The target was an FPG-type domain-containing protein from Methanomassiliicoccales.

Target sequence: MPYRIPPAKILSQSISEVIRSKGTVISQRKFSELVNANLRKKDPEYVASEERIRRMAIFKNLAKLHIHYRETKEPSDHGECPVCRSETKEIRNQTLSGENVRLGYRCTRCPYWTGPNKRIPVRYTFIALQQGVIEPAPKKRRKGDERYAQWKFA

Starting minibinder sequence: NPEIKKEVKYLESEAKKAKKKVKPGSKLEAILKAAKYLIYFAKKSEALSPKEKKKYLRVARKNLEFILSQ

A model of the two together, with the target as the first chain:
């Protein structure tokens, strides 16, 4: 059976409707089932992938994302964010002596971060934004935000 | 490694002392938070070698000494 890719506006609306109705959805699979059921009410041939739903929710700030991790014994490395494929940046600390140490990596777009150990996202919880406020997705923070990112672990 | 455990214990105590000197939102708060994360990872990380943990603790110590000297 053929299926159609929903336009971004329609997908965003469906994601928003689902998260407002449910408040919290504790897995990507369940969230995607609900979003696709909502999409099918608009057009029975609409289908959206889990990744597209997750990325849309993040990039349009349609829900808060809580990431559940499994920590490994392997060192973390610099690469794409495993959650949303955005660029990551190093988390660094500097002393008065100028000595600098890398603490880990953070995503520039979503709440993904890791310390010196590689962490693997294993489940996502989608949470309705705070009551009465739907704001545009925050732009990347200025230089001060980068310093504070170093301090938001665990 | 008992040397690392002893240093972690010491620096955790020093971080509590340093916190009393730190105003919320200040640059010193940022320096303190960085030290606390270095200590945490030296204590908990299985990906860091003992040499790397000692480096983390040395940097944390310098941060705390700076705060306490203010």
């Amino acid at each position: 059976m053929p299926y159609r890719i929903p336009p971004a506006k329609i997908l965003s609306q469906s994601i928003s409707e689902v998260i407002r109705s449910k408040g919290t959805v504790i897995s990507q699979r369940k969230f995607s089932e609900l979003v696709n059921a909502n999409l099918r009410k608009k057009d029975p041939e609409y289908v959206a992938s889990e990744e597209r739903i997750r990325r849309m929710a993040i990039f349009k700030n349609l829900a808060k994302l809580h990431i559940h991790y499994r920590e490994t014994k392997e060192p973390s490395d610099h690469g794409e964010c495993p959650v949303c494929r955005s660029e990551t940046k190093e988390i660094r600390n500097q002393t008065l002596s100028g000595e600098n140490v890398r603490l880990g990596y953070r995503c520039t777009r979503c709440p993904y971060w890791t310390g010196p150990n590689k962490r693997i996202p294993v489940r996502y919880t989608f949470i309705a934004l705070q009551q009465g406020v739907i704001e545009p997705a925050p732009k990347k923070r200025r230089k001060g935000d980068e310093r504070y990112a170093q301090w938001k672990f665990a | 490694n008992p040397e690392i455990k002893k240093e972690v214990k010491y620096l955790e105590s020093e971080a509590k002392k340093a916190k009393k000197k730190v105003k919320p939102g200040s640059k010193l708060e940022a320096i303190l938070k960085a030290a606390k994360y270095l200590i945490y990872f030296a204590k908990k990380s299985e990906a860091l070698s003992p040499k790397e943990k000692k480096k983390y603790l040395r940097v944390a110590r310098k941060n705390l000494e700076f705060i306490l000297s203010q």

All structures and outcomes described here were computed predictions, and no binding was measured.

The first mutant carried L38Y in the binder's second helix, where Leu38 rested against target Leu103. Predicted binding was impaired, and the starting sequence remained the working design. The mutant could not be placed reliably on the target, perhaps because tyrosine was too bulky for this site.

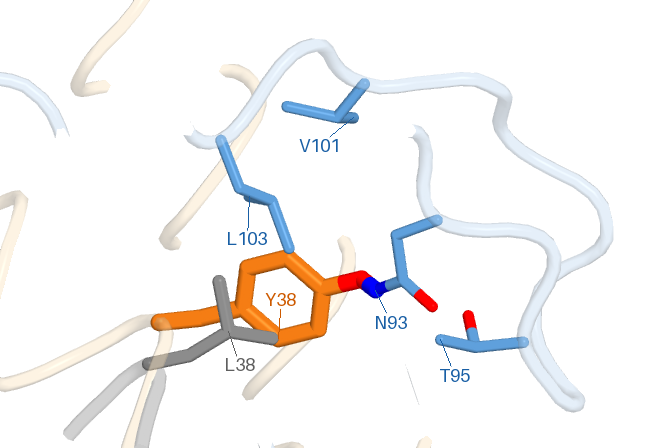
L38Y, with the old side chain in gray, the new one in orange, and target Asn93, Thr95, Val101 and Leu103 in blue. In every panel, a dashed line is a polar contact in that particular model; the discussion ignores those that don't recur across predictions.

The next mutant combined F41V and A47M. Phe41, in helix 2, lay against target Gly115 and Pro116, while Ala47, in the following loop, met target Pro75 and Asn117. The modelled complex was weaker, with no well-defined arrangement. Either losing the ring or crowding the loop could have been responsible.

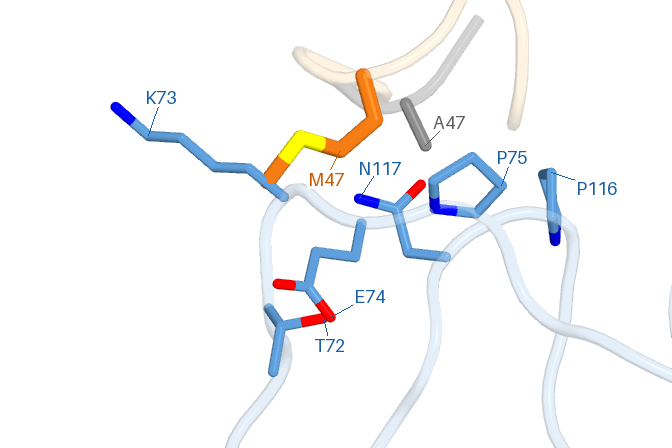
A47M laid onto the earlier design's pose, near target Pro75 and Asn117.

F41L replaced the same ring and was paired with R58K in helix 3, where Arg58 formed a salt bridge with target Glu99. Compared with the working design, the prediction was worse and the placement uncertain. Since lysine preserved the charge, the missing ring seemed the likelier cause.

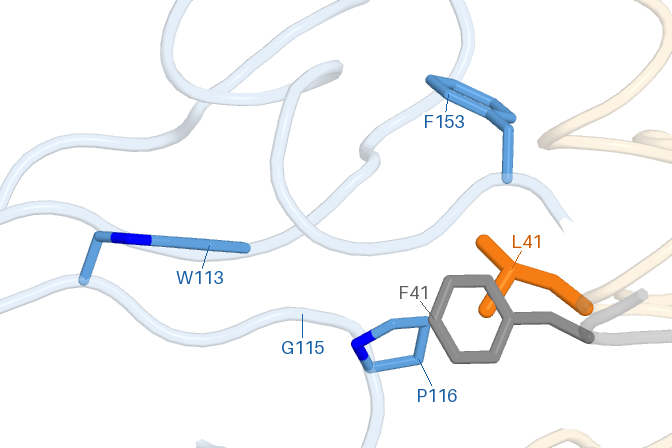
F41L beside target Trp113, Gly115, Pro116 and Phe153.

K62N changed a helix 3 lysine that touched target Thr95 and formed a salt bridge with target Glu99. This binder was predicted to underperform the working design. It found no dependable position, plausibly because the shorter, neutral asparagine could not maintain the charge pair.

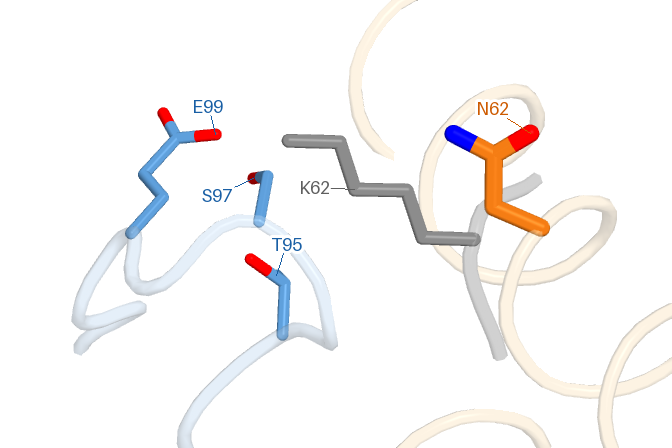
K62N near target Thr95, Ser97 and Glu99.

L38G and K62R together altered the leucine facing target Leu103 and the lysine paired with target Glu99. The computed interaction was disfavoured and its geometry unresolved. Glycine may have cost both packing and helix stability, although an effect of the arginine could not be excluded.

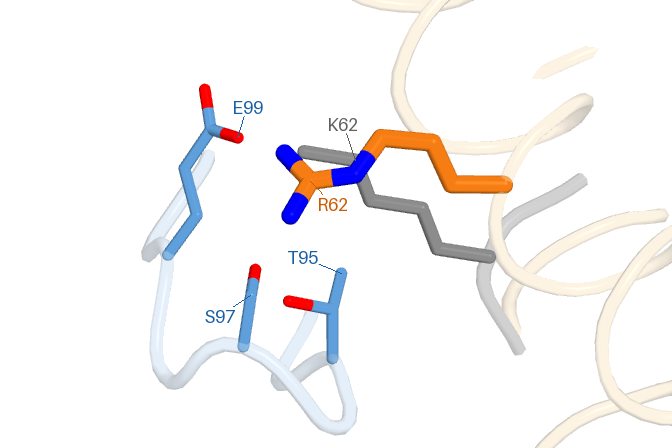
K62R near target Thr95, Ser97 and Glu99.

Y37L replaced a helix 2 tyrosine that lay along target Trp151, Lys152 and Phe153 and hydrogen-bonded to the backbone of both aromatic residues. Predicted binding improved, and this mutant became the working design. Leu37 contacted target Tyr148 instead. A smaller nonpolar side chain may have fitted more easily, but the contacts alone did not explain the gain.

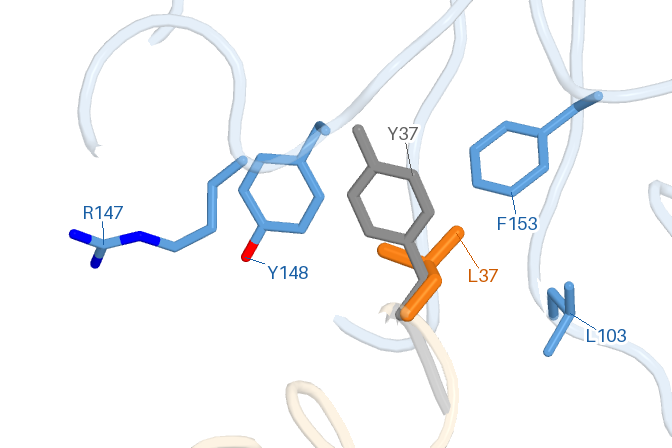
Y37L with the old binder laid onto the new pose, near target Leu103, Tyr148 and Phe153.

A47V enlarged the loop alanine next to target Pro75 and Asn117. With this swap, the modelled complex was weaker. No reliable binding mode emerged, suggesting that there was little room for a branched side chain.

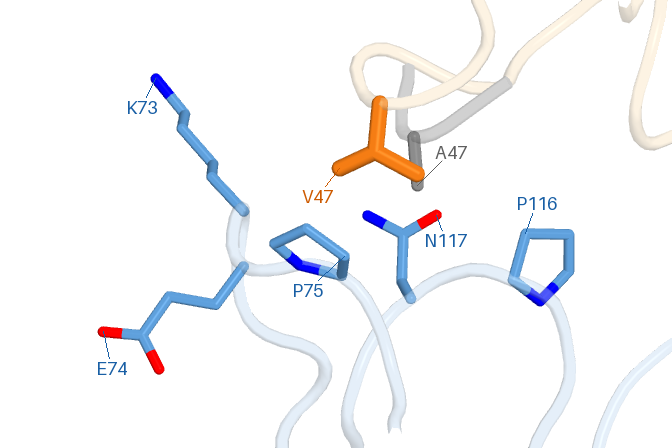
A47V beside target Pro75, Pro116 and Asn117.

K33N changed a helix 2 lysine that had no consistent target contact. The prediction was about equivalent to that for the working design, and the swap was not kept. Asn33 likewise found no steady partner, which probably explained the indifference, although binder Ile31 lost its contact with target Leu96.

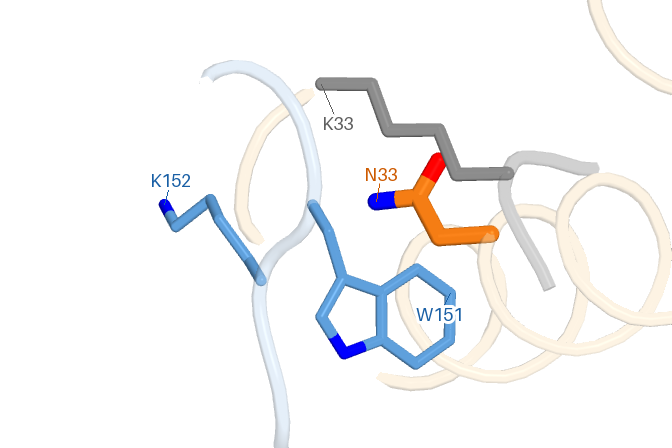
K33N with target Trp151 and Lys152.

A47G removed the binder methyl group facing target Pro75 and Asn117. The mutant was predicted to bind less well than the working design and had no settled placement. Glycine may have sacrificed packing and loosened the loop. Together with the valine result, this pointed to a narrow size preference.

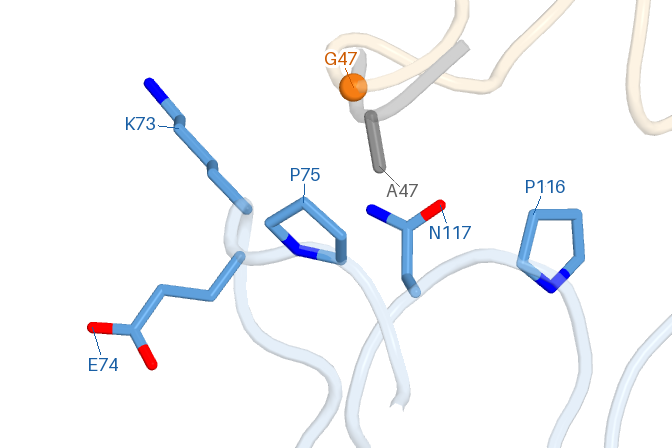
A47G laid onto the earlier design's pose, near target Pro75 and Asn117.

A34M and F41Y were introduced together in helix 2. Ala34 had no regular partner, while Phe41 touched target Gly115, Pro116 and Tyr148. The computed interaction was strongly favoured, and both swaps entered the working design. Met34 reached target Asn93, Leu103 and Ala154, and Tyr41 lay against target Leu103, Gly115 and Pro116. Binder Leu37, Leu38 and Val59 also gained contacts with target Leu103, Val101 and Asn93, respectively. Fuller burial of the nonpolar surface of these target strands probably accounted for the gain, though this mutant did not separate the two swaps.

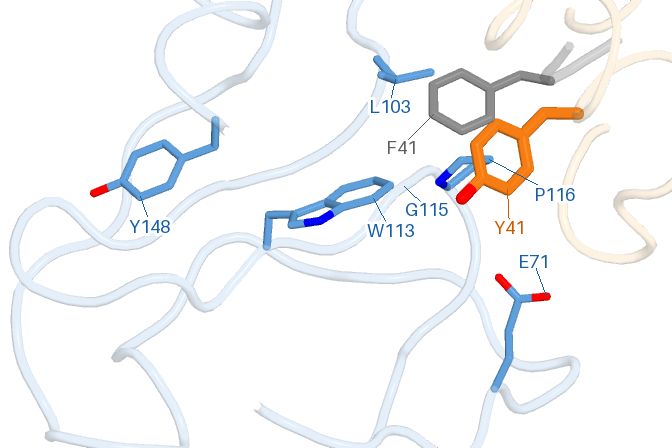
F41Y among target Leu103, Gly115, Pro116 and Tyr148.

M34N then replaced the methionine spanning target Asn93, Leu103 and Ala154. Predicted binding was severely impaired, so Met34 stayed. Asn34 hydrogen-bonded to target Asn93 but reached neither of the other partners. Binder Leu37 and Tyr41 also lost target Leu103, while binder Leu38 moved onto it from target Val101. The long nonpolar side chain appeared to support the whole cluster in a way that a short amide could not.

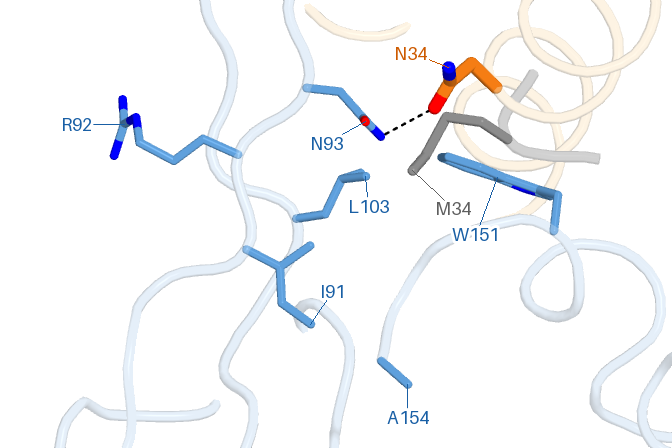
M34N near target Asn93, Leu103 and Ala154.

R58K, this time alone, exchanged the arginine paired with target Glu99. The modelled complex was about as tight as before, and Arg58 was retained. Lys58 kept the salt bridge, and it and binder Lys62 packed against Glu99 as binder Val59 lost that contact. Either positive residue seemed adequate, which further implicated F41L in the earlier double mutant.

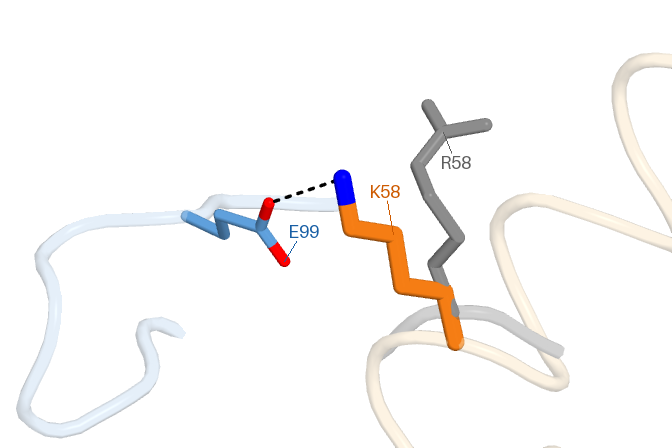
R58K beside target Glu99.

L37F put a ring in place of the leucine that now touched target Leu103 and Trp151. Relative to the working design, the prediction was worse. Phe37 met target Leu103 and Pro116, and the binder shifted. Its Tyr41 left target Leu103 and Gly115 and hydrogen-bonded to target Glu71, while its Leu38 lost target Val101. The ring probably displaced useful packing, a cost that renewed contact between binder Ile31 and target Leu96 did not offset.

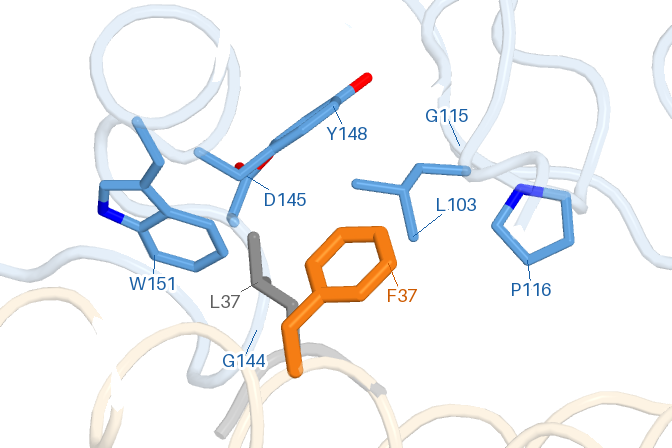
L37F among target Leu103, Pro116, Tyr148 and Trp151.

V59S changed a helix 3 valine surrounded by target Asn93, Thr95, Glu99 and Val101. The mutant was predicted to outbind the working design and took its place. Ser59 hydrogen-bonded to Asn93 and still touched Val101. Binder Tyr56 gained target Pro116, although binder Lys55 lost a hydrogen bond to the backbone of target Asn100. A small hydroxyl side chain likely suited this largely polar patch better than valine.

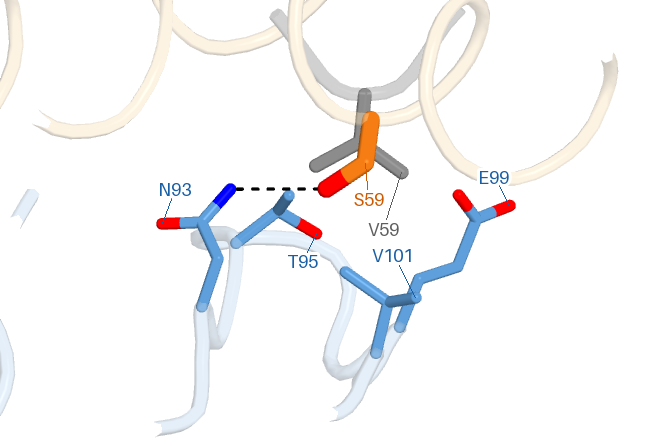
V59S among target Asn93, Thr95, Glu99 and Val101.

M34F and L37Y were combined next. Met34 contacted target Asn93 and Leu103, and Leu37 contacted target Leu103 and Phe153. The computed interaction was strongly disfavoured. In a shifted complex, Phe34 touched target Asn93, Ala149 and Trp151, and Tyr37 lay against target Leu103 and hydrogen-bonded to its backbone. Binder Tyr41 again traded target Leu103 for Glu71, and binder Leu38 lost target Asn93 and Val101. Despite a new salt bridge from binder Glu52 to target Arg102, one or both rings seemed to disrupt the fit.

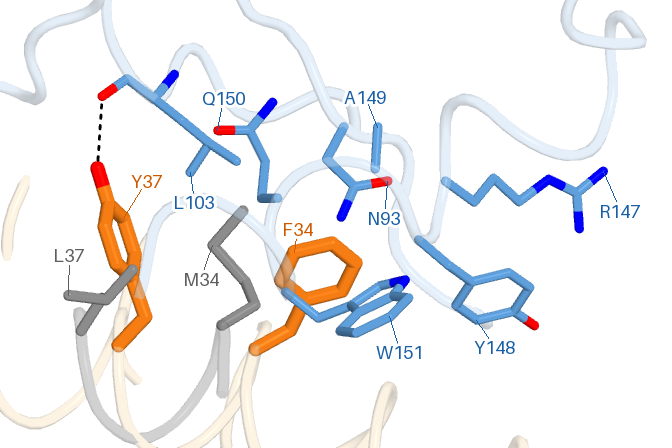
M34F and L37Y near target Asn93, Leu103, Ala149 and Trp151.

Y56V and S59K both altered helix 3. Tyr56 contacted target Val101, Leu103 and Pro116 and hydrogen-bonded to the target backbone at Arg102 and Leu103, while Ser59 bonded to target Asn93. The modelled complex was far weaker and lacked a trustworthy arrangement. Valine could supply neither the reach nor the hydroxyl of tyrosine, and lysine may have been too long for the serine's site, so either could have contributed.

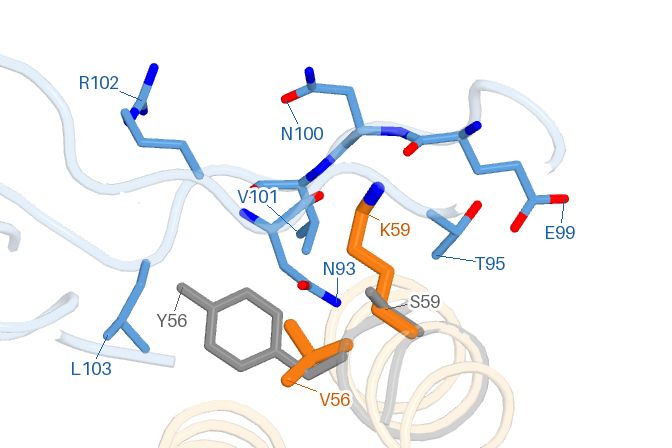
Y56V and S59K laid onto the earlier design's pose, near target Asn93, Val101, Arg102 and Leu103.

K33Q replaced a lysine that only grazed target Phe153. The mutant was predicted to roughly match the working design and was not carried forward. Gln33 rested against target Trp151, but this peripheral contact apparently added little.

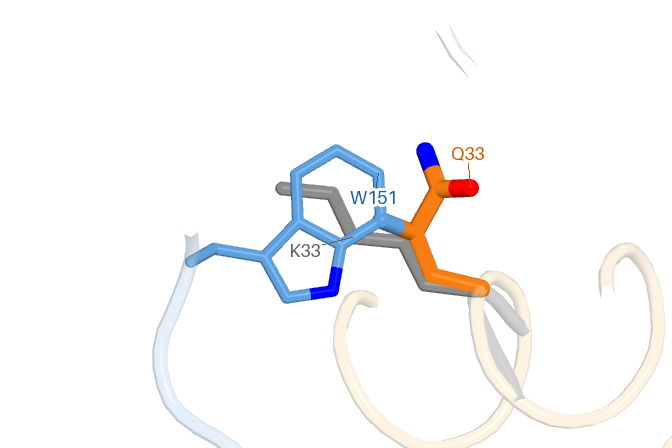
K33Q with the old binder laid onto the new pose, beside target Trp151.

The best design overall carried A34M, Y37L, F41Y and V59S. It was predicted to bind far better than the starting design, with a confidently modelled interface.

Final sequence: NPEIKKEVKYLESEAKKAKKKVKPGSKLEAILKMAKLLIYYAKKSEALSPKEKKKYLRSARKNLEFILSQ

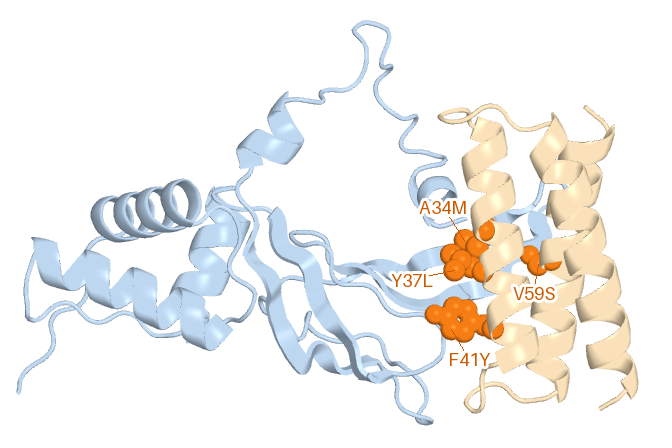
The final complex, with the target in pale blue, the binder in pale orange and the side chains changed from the start as orange spheres.

Overall, the predictions favoured a binder that covered target Val101, Leu103 and Pro116 with closely fitted side chains. On helix 2, this meant a long, flexible methionine at 34, leucines at 37 and 38, and an aromatic ring at 41. On helix 3, it meant Tyr56 for packing and backbone hydrogen bonds, a small polar Ser59 joining Asn63 in bonding to target Asn93, and a positive Lys62 opposite target Glu99, with binder Phe66 covering target Leu96. The binder's loop fared best with alanine at 47, while its Ser45 and Glu46 paired with target Asn117 and Lys73. Binder positions 33 and 58 tolerated the single swaps tried.

The predictions argued against a short polar residue at 34, rings at 37 or 38, a larger or smaller residue at 47, and a short neutral one at 62. Removing the rings at 41 or 56 was also disfavoured, though only tested alongside other swaps. New hydrogen bonds appeared to help only when the surrounding nonpolar packing was preserved.